# Shaping a nanobody against a ribosomal subunit interface protein

The target is a ribosomal subunit interface protein from Bacteroidota, possibly just one domain of it: MPETKFHIELSIKTTHDFECYGKFMLGCIRKFANSLFQKMKGNKKVDDQTILKLEFVETRNDLPVNVQVISCSLEQLAENCRTVTKEIFKFYNLEKS

The starting nanobody is: EVQLQASGGGLVQAGGSLRLSCAASRSISGAYYMGWYRQAPGKQRELVASIISFSRKAYPDSVKGRFAISRDNAENTVYLQMNSLKPEDTAVYYCNTHLSGGTEFWGQGTQVTVSS

The two are predicted to dock like this:
């Protein structure tokens, strides 16, 4: 069976392109992953001035089948990381039980 | 409303090549994710190539080394070059795209038939 998974990638603009420097693995529950990404702070407009972006990736058998992207400031990135960590803890330790 | 149309399909002998094109009914200049999928009768639709932005490409093992996805910046067109075609590649081929905000567009496909 195809294995569907979700993650958020942090990418930072280097010389000529973005490089991935971090990932949050979100598991396989679409409703949770979608609700988590909706809480991320940032701007859906990604352009030539964008330095930091977060990509919400759905994979099937490790191939990307869906990607959404936002840009964010360093301050927003810090808050987003806090939110991701708290929501993962809540979902997998409190709401599933 | 944006509709995508895959074209360039047809009948080809095994070992042959085809190049598919994916065009939108309107400009999709903000496209962030583009993918090619195929569906044979009685089978589930499967991804055969994806490209994120303009550089990150992915392929399943079944077509790796034979298929190549590419994107034309000026035309907002995505291509699928299919080489060394096999009868197992026979299917309707579809494309989709996602804008940076996650808006998804699908369209009608093009039939590819590979004879032995």
């Amino acid at each position: 069976m195809p294995e569907t998974k979700f993650h958020i990638e942090l990418s930072i603009k280097t010389t000529h392109d973005f490089e991935c420097y971090g990932k949050f693995m979100l598991g396989c529950i679409r409703k949770f992953a979608n609700s988590l990404f909706q809480k991320m702070k940032g701007n859906k407009k990604v352009d030539d001035q964008t330095i930091l972006k977060l990509e919400f990736v759905e994979t099937r058998n490790d191939l990307p089948v869906n990607v959404q992207v936002i840009s964010c400031s360093l301050e927003q990135l810090a808050e987003n990381c806090r939110t991701v960590t708290k929501e993962i803890f809540k979902f997998y330790n409190l709401e599933k039980s | 409303e944006v509709q995508l149309q895959a074209s360039g399909g047809g009948l080809v002998q095994a070992g042959g090549s085809l190049r598919l094109s994916c065009a939108a009914s309107r400009s999709i200049s903000g496209a962030y994710y583009m993918g090619w999928y195929r569906q044979a009768p009685g089978k589930q639709r499967e991804l055969v190539a994806s490209i994120i932005s303009f550089s990150r490409k992915a392929y399943p093992d079944s077509v790796k080394g034979r298929f190549a996805i590419s994107r034309d910046n000026a035309e907002n067109t995505v291509y699928l070059q299919m080489n060394s075609l096999k009868p197992e590649d026979t299917a309707v081929y579809y494309c989709n795209t996602h804008l940076s905000g996650g808006t998804e567009f699908w369209g009608q496909g093009t039939q590819v038939t590979v004879s032995s």

All structures and outcomes here are computed predictions, untested by experiment. Numbering runs sequentially along each chain rather than by an antibody scheme.

The nanobody sits on the target strand running from L63 to V69. In CDR1, Y32 rests against target E55, V67 and V69 and hydrogen-bonds to K53 and E55, while Y33 covers target P64, V65 and V67. From CDR2, I52 and A58 meet target P64, and R56 forms salt bridges with target E9 and E55. CDR3 reaches target N66 through H98, and the backbone of target K44 and V69 through S100. In the framework, Y37 bonds to the backbone of target V65, and L47 and P60 lean on target L63.

Each candidate is made from, and compared with, the best design so far: the incumbent.

## 1. Y32D and Y33H

Both CDR1 tyrosines change. Between them they cover target V65, V67 and V69 and hydrogen-bond to K53, E55 and the P64 backbone. The candidate ranks far lower, with no reliable placement on the target. The smaller, polar replacements probably cover the valines poorly.

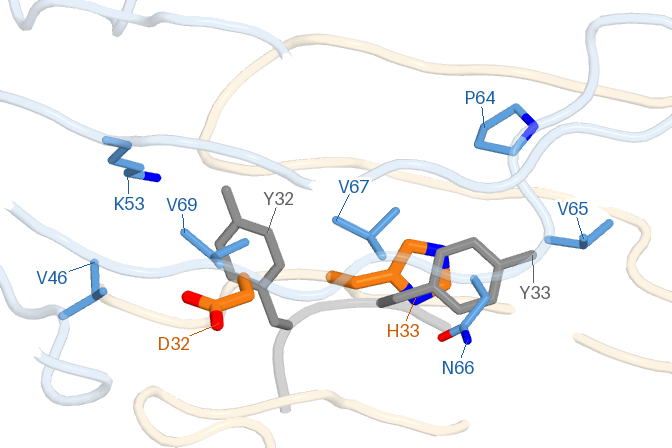
Y32D and Y33H, with old side chains gray, new ones orange, and target residues including K53, P64 and V67 blue. Dashes in these pictures mark polar contacts in a single prediction; the text counts only contacts that most of the models share.

## 2. Y32D and G101N

Y32 again gives up its ring over target V67 and V69, this time alongside G101, which grazes target K44 and Q68. Computed binding drops sharply, and the pose is uncertain. Aspartate near target E55 may be repelled, though Y32D is never tested alone.

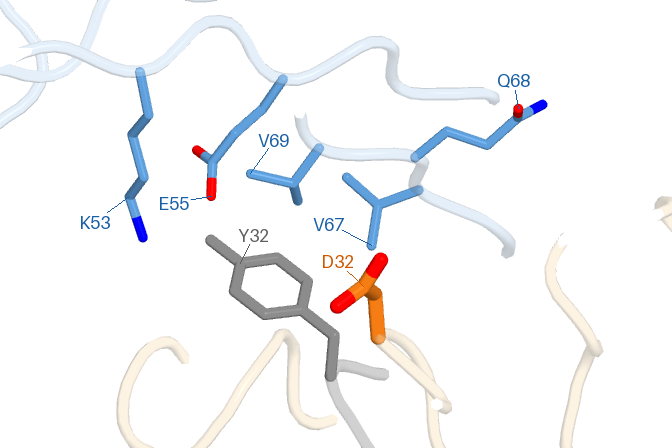
Y32D beside target K53, E55, V67 and V69.

## 3. I52S, S55H and G101E

I52 lies against target P64 and V67, S55 brushes target D17, and G101 skims target K44 and Q68. This combination falls far below the incumbent and has no dependable pose. Losing the isoleucine's hydrophobic bulk is a plausible cause.

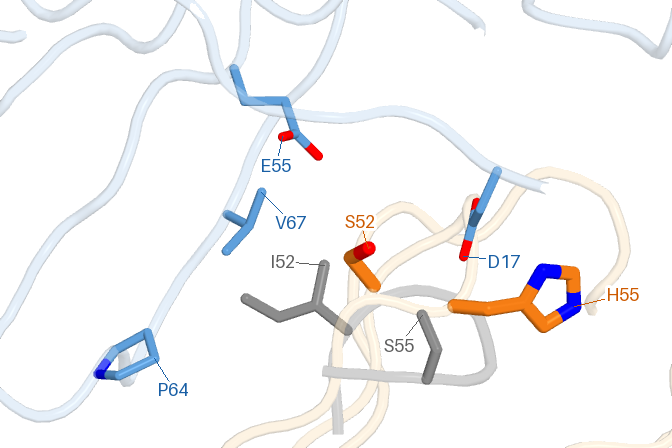
I52S and S55H with target D17, E55, P64 and V67.

## 4. Y32R, S50T and I52Q

Y32 and I52 both contact target V67, while S50 only just reaches target P64. The ranking is much lower, and no convincing complex emerges. Arginine and glutamine have length, but their polar ends probably suit this greasy patch badly.

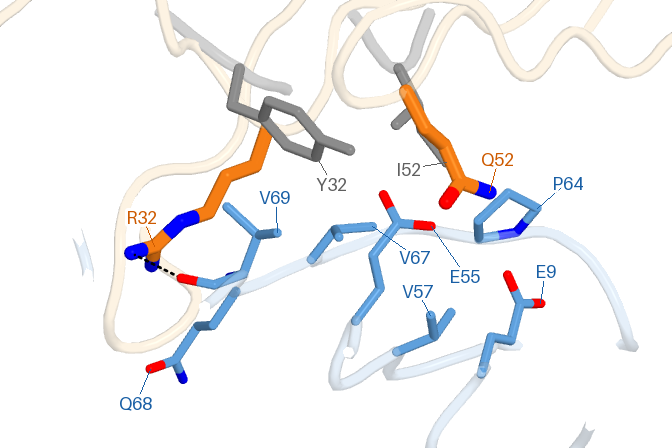
Y32R and I52Q around target E55, P64, V67 and V69.

## 5. F54S and H98Q

F54 has no consistent partner, and H98 rests on and hydrogen-bonds to target N66. Computed binding goes up, and this becomes the incumbent.

Q98 keeps the N66 contacts and adds hydrogen bonds to the backbone of target V65 and V67. Its amide can both donate and accept, which likely suits an exposed strand edge. Elsewhere, binder S55 now bonds to target D17, and binder E104 to target N66. F54S may also contribute, although the serine makes no lasting contact here.

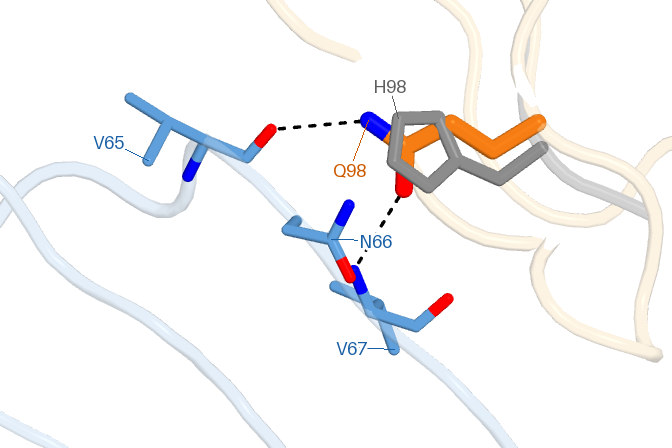
H98Q beside target V65, N66 and V67.

## 6. Y33E, R56Y and S100G

Y33 covers target P64, V65 and V67, and R56 pairs with target E9 and E55. S100 now only skims target K44, Q68 and V69. The candidate ranks far lower and cannot be placed with confidence. It probably suffers from losing both aromatic packing and a complementary positive charge.

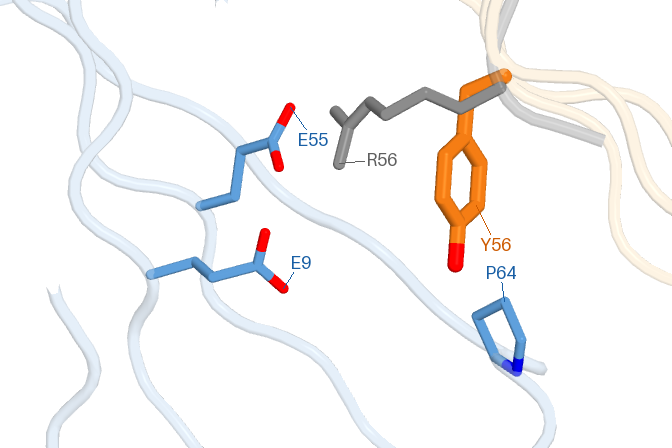
R56Y, laid onto the incumbent's pose, near target E9, E55 and P64.

## 7. Y32L, S50L and Q98F

Y32 hydrogen-bonds to target K53 and E55, S50 grazes target P64, and Q98 bonds along target V65 to V67. Computed binding falls steeply, leaving the pose unclear. None of the new side chains can hydrogen-bond, and added hydrophobicity apparently does not compensate.

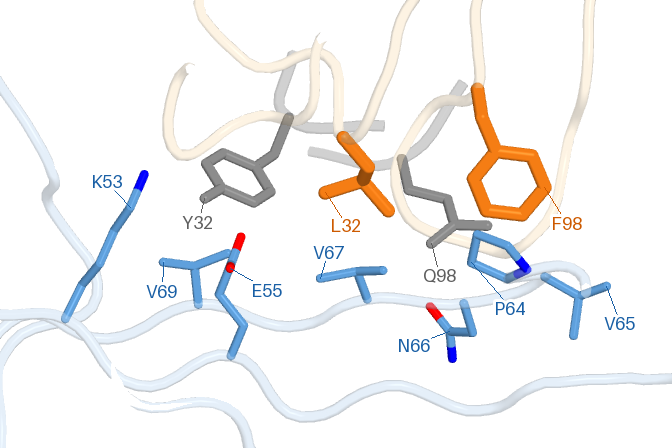
Y32L and Q98F with target K53, E55 and P64 through V67.

## 8. I52N and Q98M

I52 supplies nonpolar contact with target P64 and V67, while Q98 supplies polar bonds to the same strand. The pair ranks much lower, without a trustworthy pose. The chemistry seems reversed, with an amide facing hydrophobic side chains and methionine facing backbone groups that need partners.

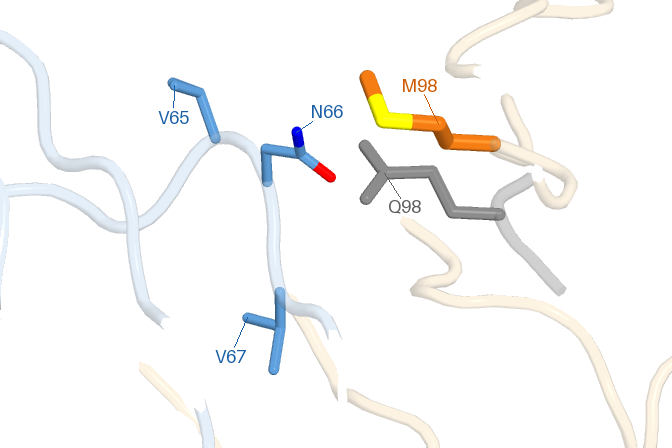
Q98M next to target V65, N66 and V67.

## 9. I52L and S100V

I52 sits on target P64 and V67, and S100 lightly meets target K44, Q68 and V69. Computed binding goes far down. There is no reliable pose, so contacts cannot explain why such modest changes cost so much. Either leucine's different branching or valine's bulk could matter.

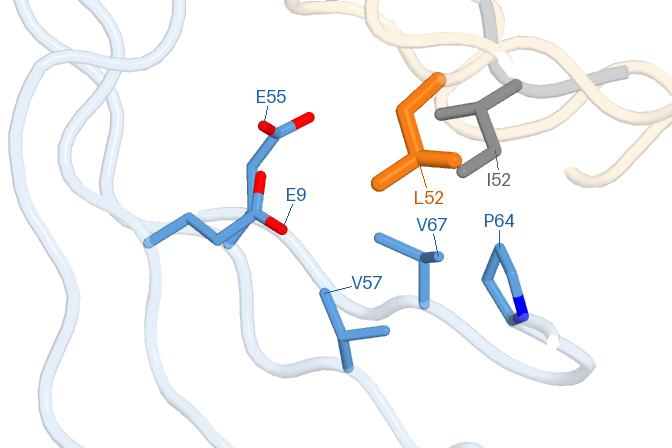
I52L among target E55, V57, P64 and V67.

## 10. S50Y, R56K and Q98L

S50 brushes target P64, R56 bridges target E9 and E55, and Q98 bonds along target V65 to V67. The result is a far lower rank and an unresolved pose. Lysine keeps the charge, but tyrosine may crowd the interface, and leucine cannot replace the amide's bonds.

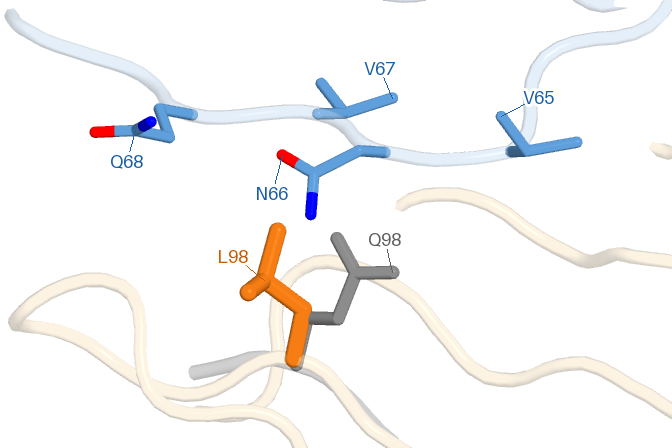
Q98L, overlaid on the incumbent's pose, with target V65 through Q68.

## 11. A58P and Q98L

A58 rests on target P64, and Q98 holds target N66 and the neighbouring backbone. This candidate also ranks far lower, with no credible placement. Lost hydrogen bonds at position 98 are again a suspect, although proline could distort the binder's own backbone.

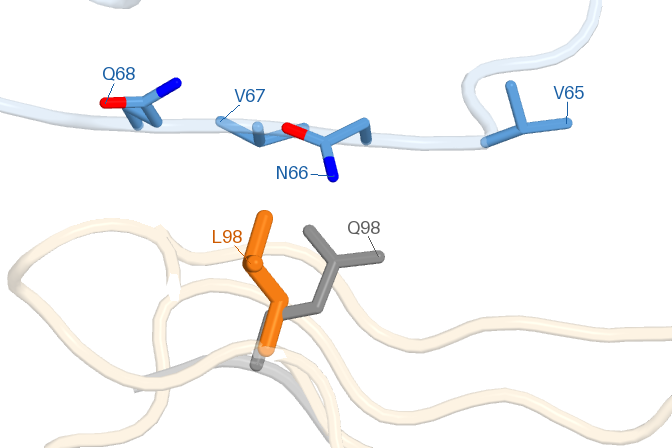
Q98L beside target V65 through Q68, laid onto the incumbent's pose.

## 12. S50A, S100P and T103G

S50 grazes target P64, S100 skims target K44, Q68 and V69, and T103 has no regular partner. The candidate ranks higher, and all three changes carry forward.

A50 and P100 touch the target only lightly, and G103 makes no steady contact. Binder Y32, however, leaves target K53 and E55, bonds to the backbone of K44 and V69, and gains packing against Q68. Proline and glycine may reshape CDR3 and let the tyrosine settle differently, but no single change can be credited.

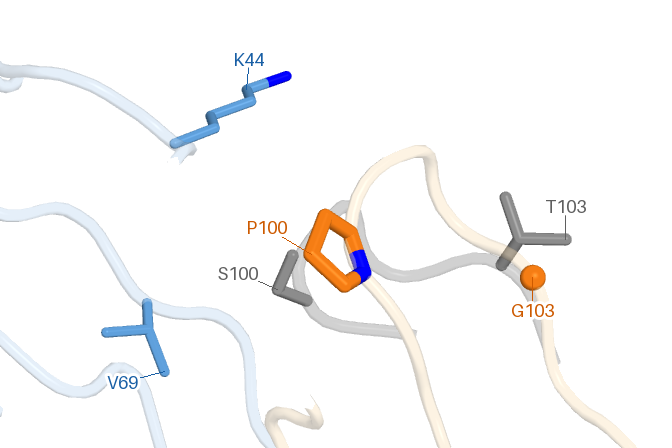
S100P and T103G with target K44 and V69.

## 13. I52V, S54T and P100G

In the new incumbent, I52 contacts target P64 and V67, S54 hydrogen-bonds to target E55, and P100 brushes target K44. Computed binding goes down by a wide margin.

V52 keeps the same partners, but T54 loses target E55 and merely grazes D17. Binder S53 gains a bond to target E55 while losing its backbone bond to K53, and binder Y32 loses its bonds to the target backbone. A more flexible CDR3 could explain the tyrosine's loss.

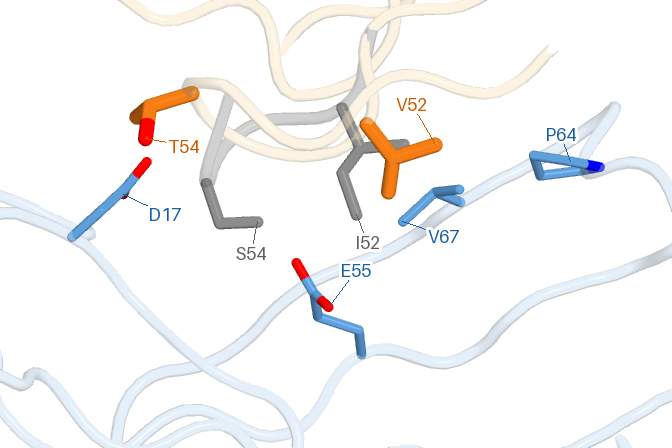
S54T and I52V near target D17, E55, P64 and V67, with the incumbent laid onto the new pose.

## 14. R56P and Y59L

R56 now forms its salt bridge with target E9 alone, and Y59 just reaches target L63. The ranking drops a long way, and the pose is doubtful. Proline removes the charge and restricts the backbone, either of which could unsettle CDR2.

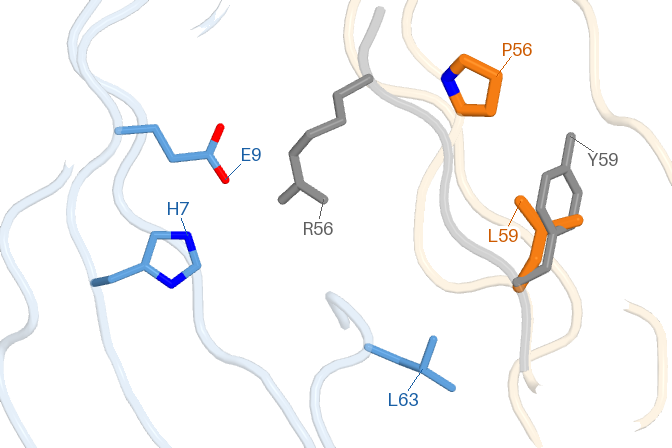
R56P and Y59L, placed on the incumbent's pose, with target H7, E9 and L63.

## 15. Y32R, Y33S and Y59F

Y32 spans target V67 to V69 and Y33 covers target P64, V65 and V67, both also bonding to target backbone. Y59 grazes target L63. This candidate ranks far below the incumbent.

The pose shifts. R32 lies along target N66 and Q68 and bonds to Q68, S33 bonds to the target V65 backbone, and F59 still brushes L63. Binder S53 loses its bonds to target K53 and E55, suggesting that the tyrosines help position CDR2 as well.

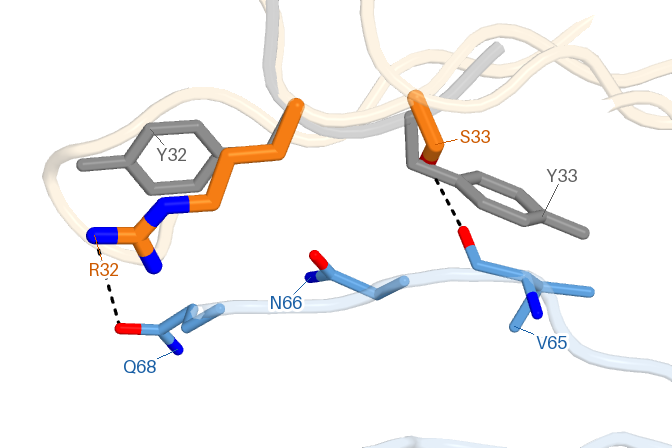
Y32R and Y33S near target V65, N66 and Q68, with the incumbent laid onto the new pose.

## 16. S55G and E104S

By now S55 only brushes target D17, and E104 has no lasting partner. Computed binding rises, and both changes are kept. Neither new residue contacts the target steadily, so direct contacts do not explain the gain. Glycine might ease the CDR2 turn, but that is conjecture.

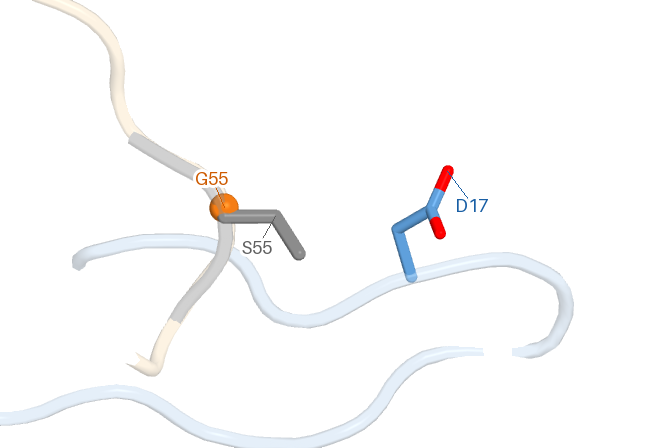
S55G near target D17.

## The resulting design

Candidate 16 is the overall best and ranks far above the start. It carries S50A, F54S, S55G, H98Q, S100P, T103G and E104S, and its interface is confidently predicted.

Its sequence is: EVQLQASGGGLVQAGGSLRLSCAASRSISGAYYMGWYRQAPGKQRELVAAIISSGRKAYPDSVKGRFAISRDNAENTVYLQMNSLKPEDTAVYYCNTQLPGGGSFWGQGTQVTVSS

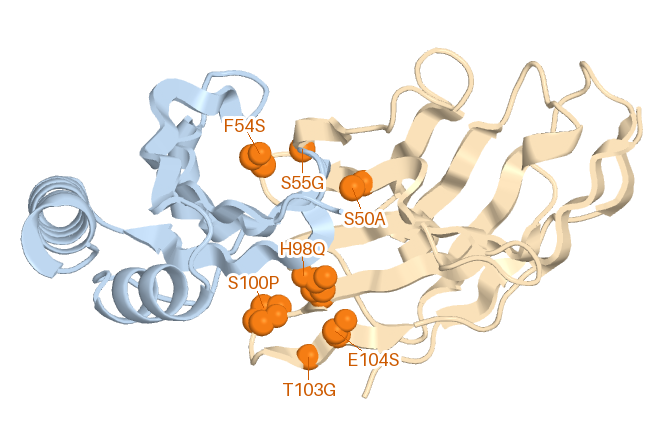
The whole final complex, with the target pale blue, the binder pale orange and side chains that differ from the start as orange spheres.

## What this target wants

The predictions favor a binder that covers the hydrophobic side chains of target L63 to V69 while hydrogen-bonding to that strand's backbone. Tyrosines at binder positions 32 and 33 do both jobs. I52 adds branched hydrophobic packing, supported by L47, A58 and P60, and glutamine at 98 offers an amide to the backbone of target V65 and V67.

Beside that strand, the modelled interface is polar. Small hydroxyl residues at binder 53 and 54 engage target K53 and E55, with S54 also resting on target F18, and arginine at 56 pairs with target E9. At the margins, the favored binder has alanine at 50, proline at 100, glycines at 55 and 103 and serine at 104, perhaps for their effects on shape.

The predictions disfavor candidates that remove the tyrosines, put a hydrophobic residue at 98, enlarge position 50, or replace I52 or R56 even conservatively. Every candidate combines changes, so these preferences are inferred from patterns rather than isolated tests.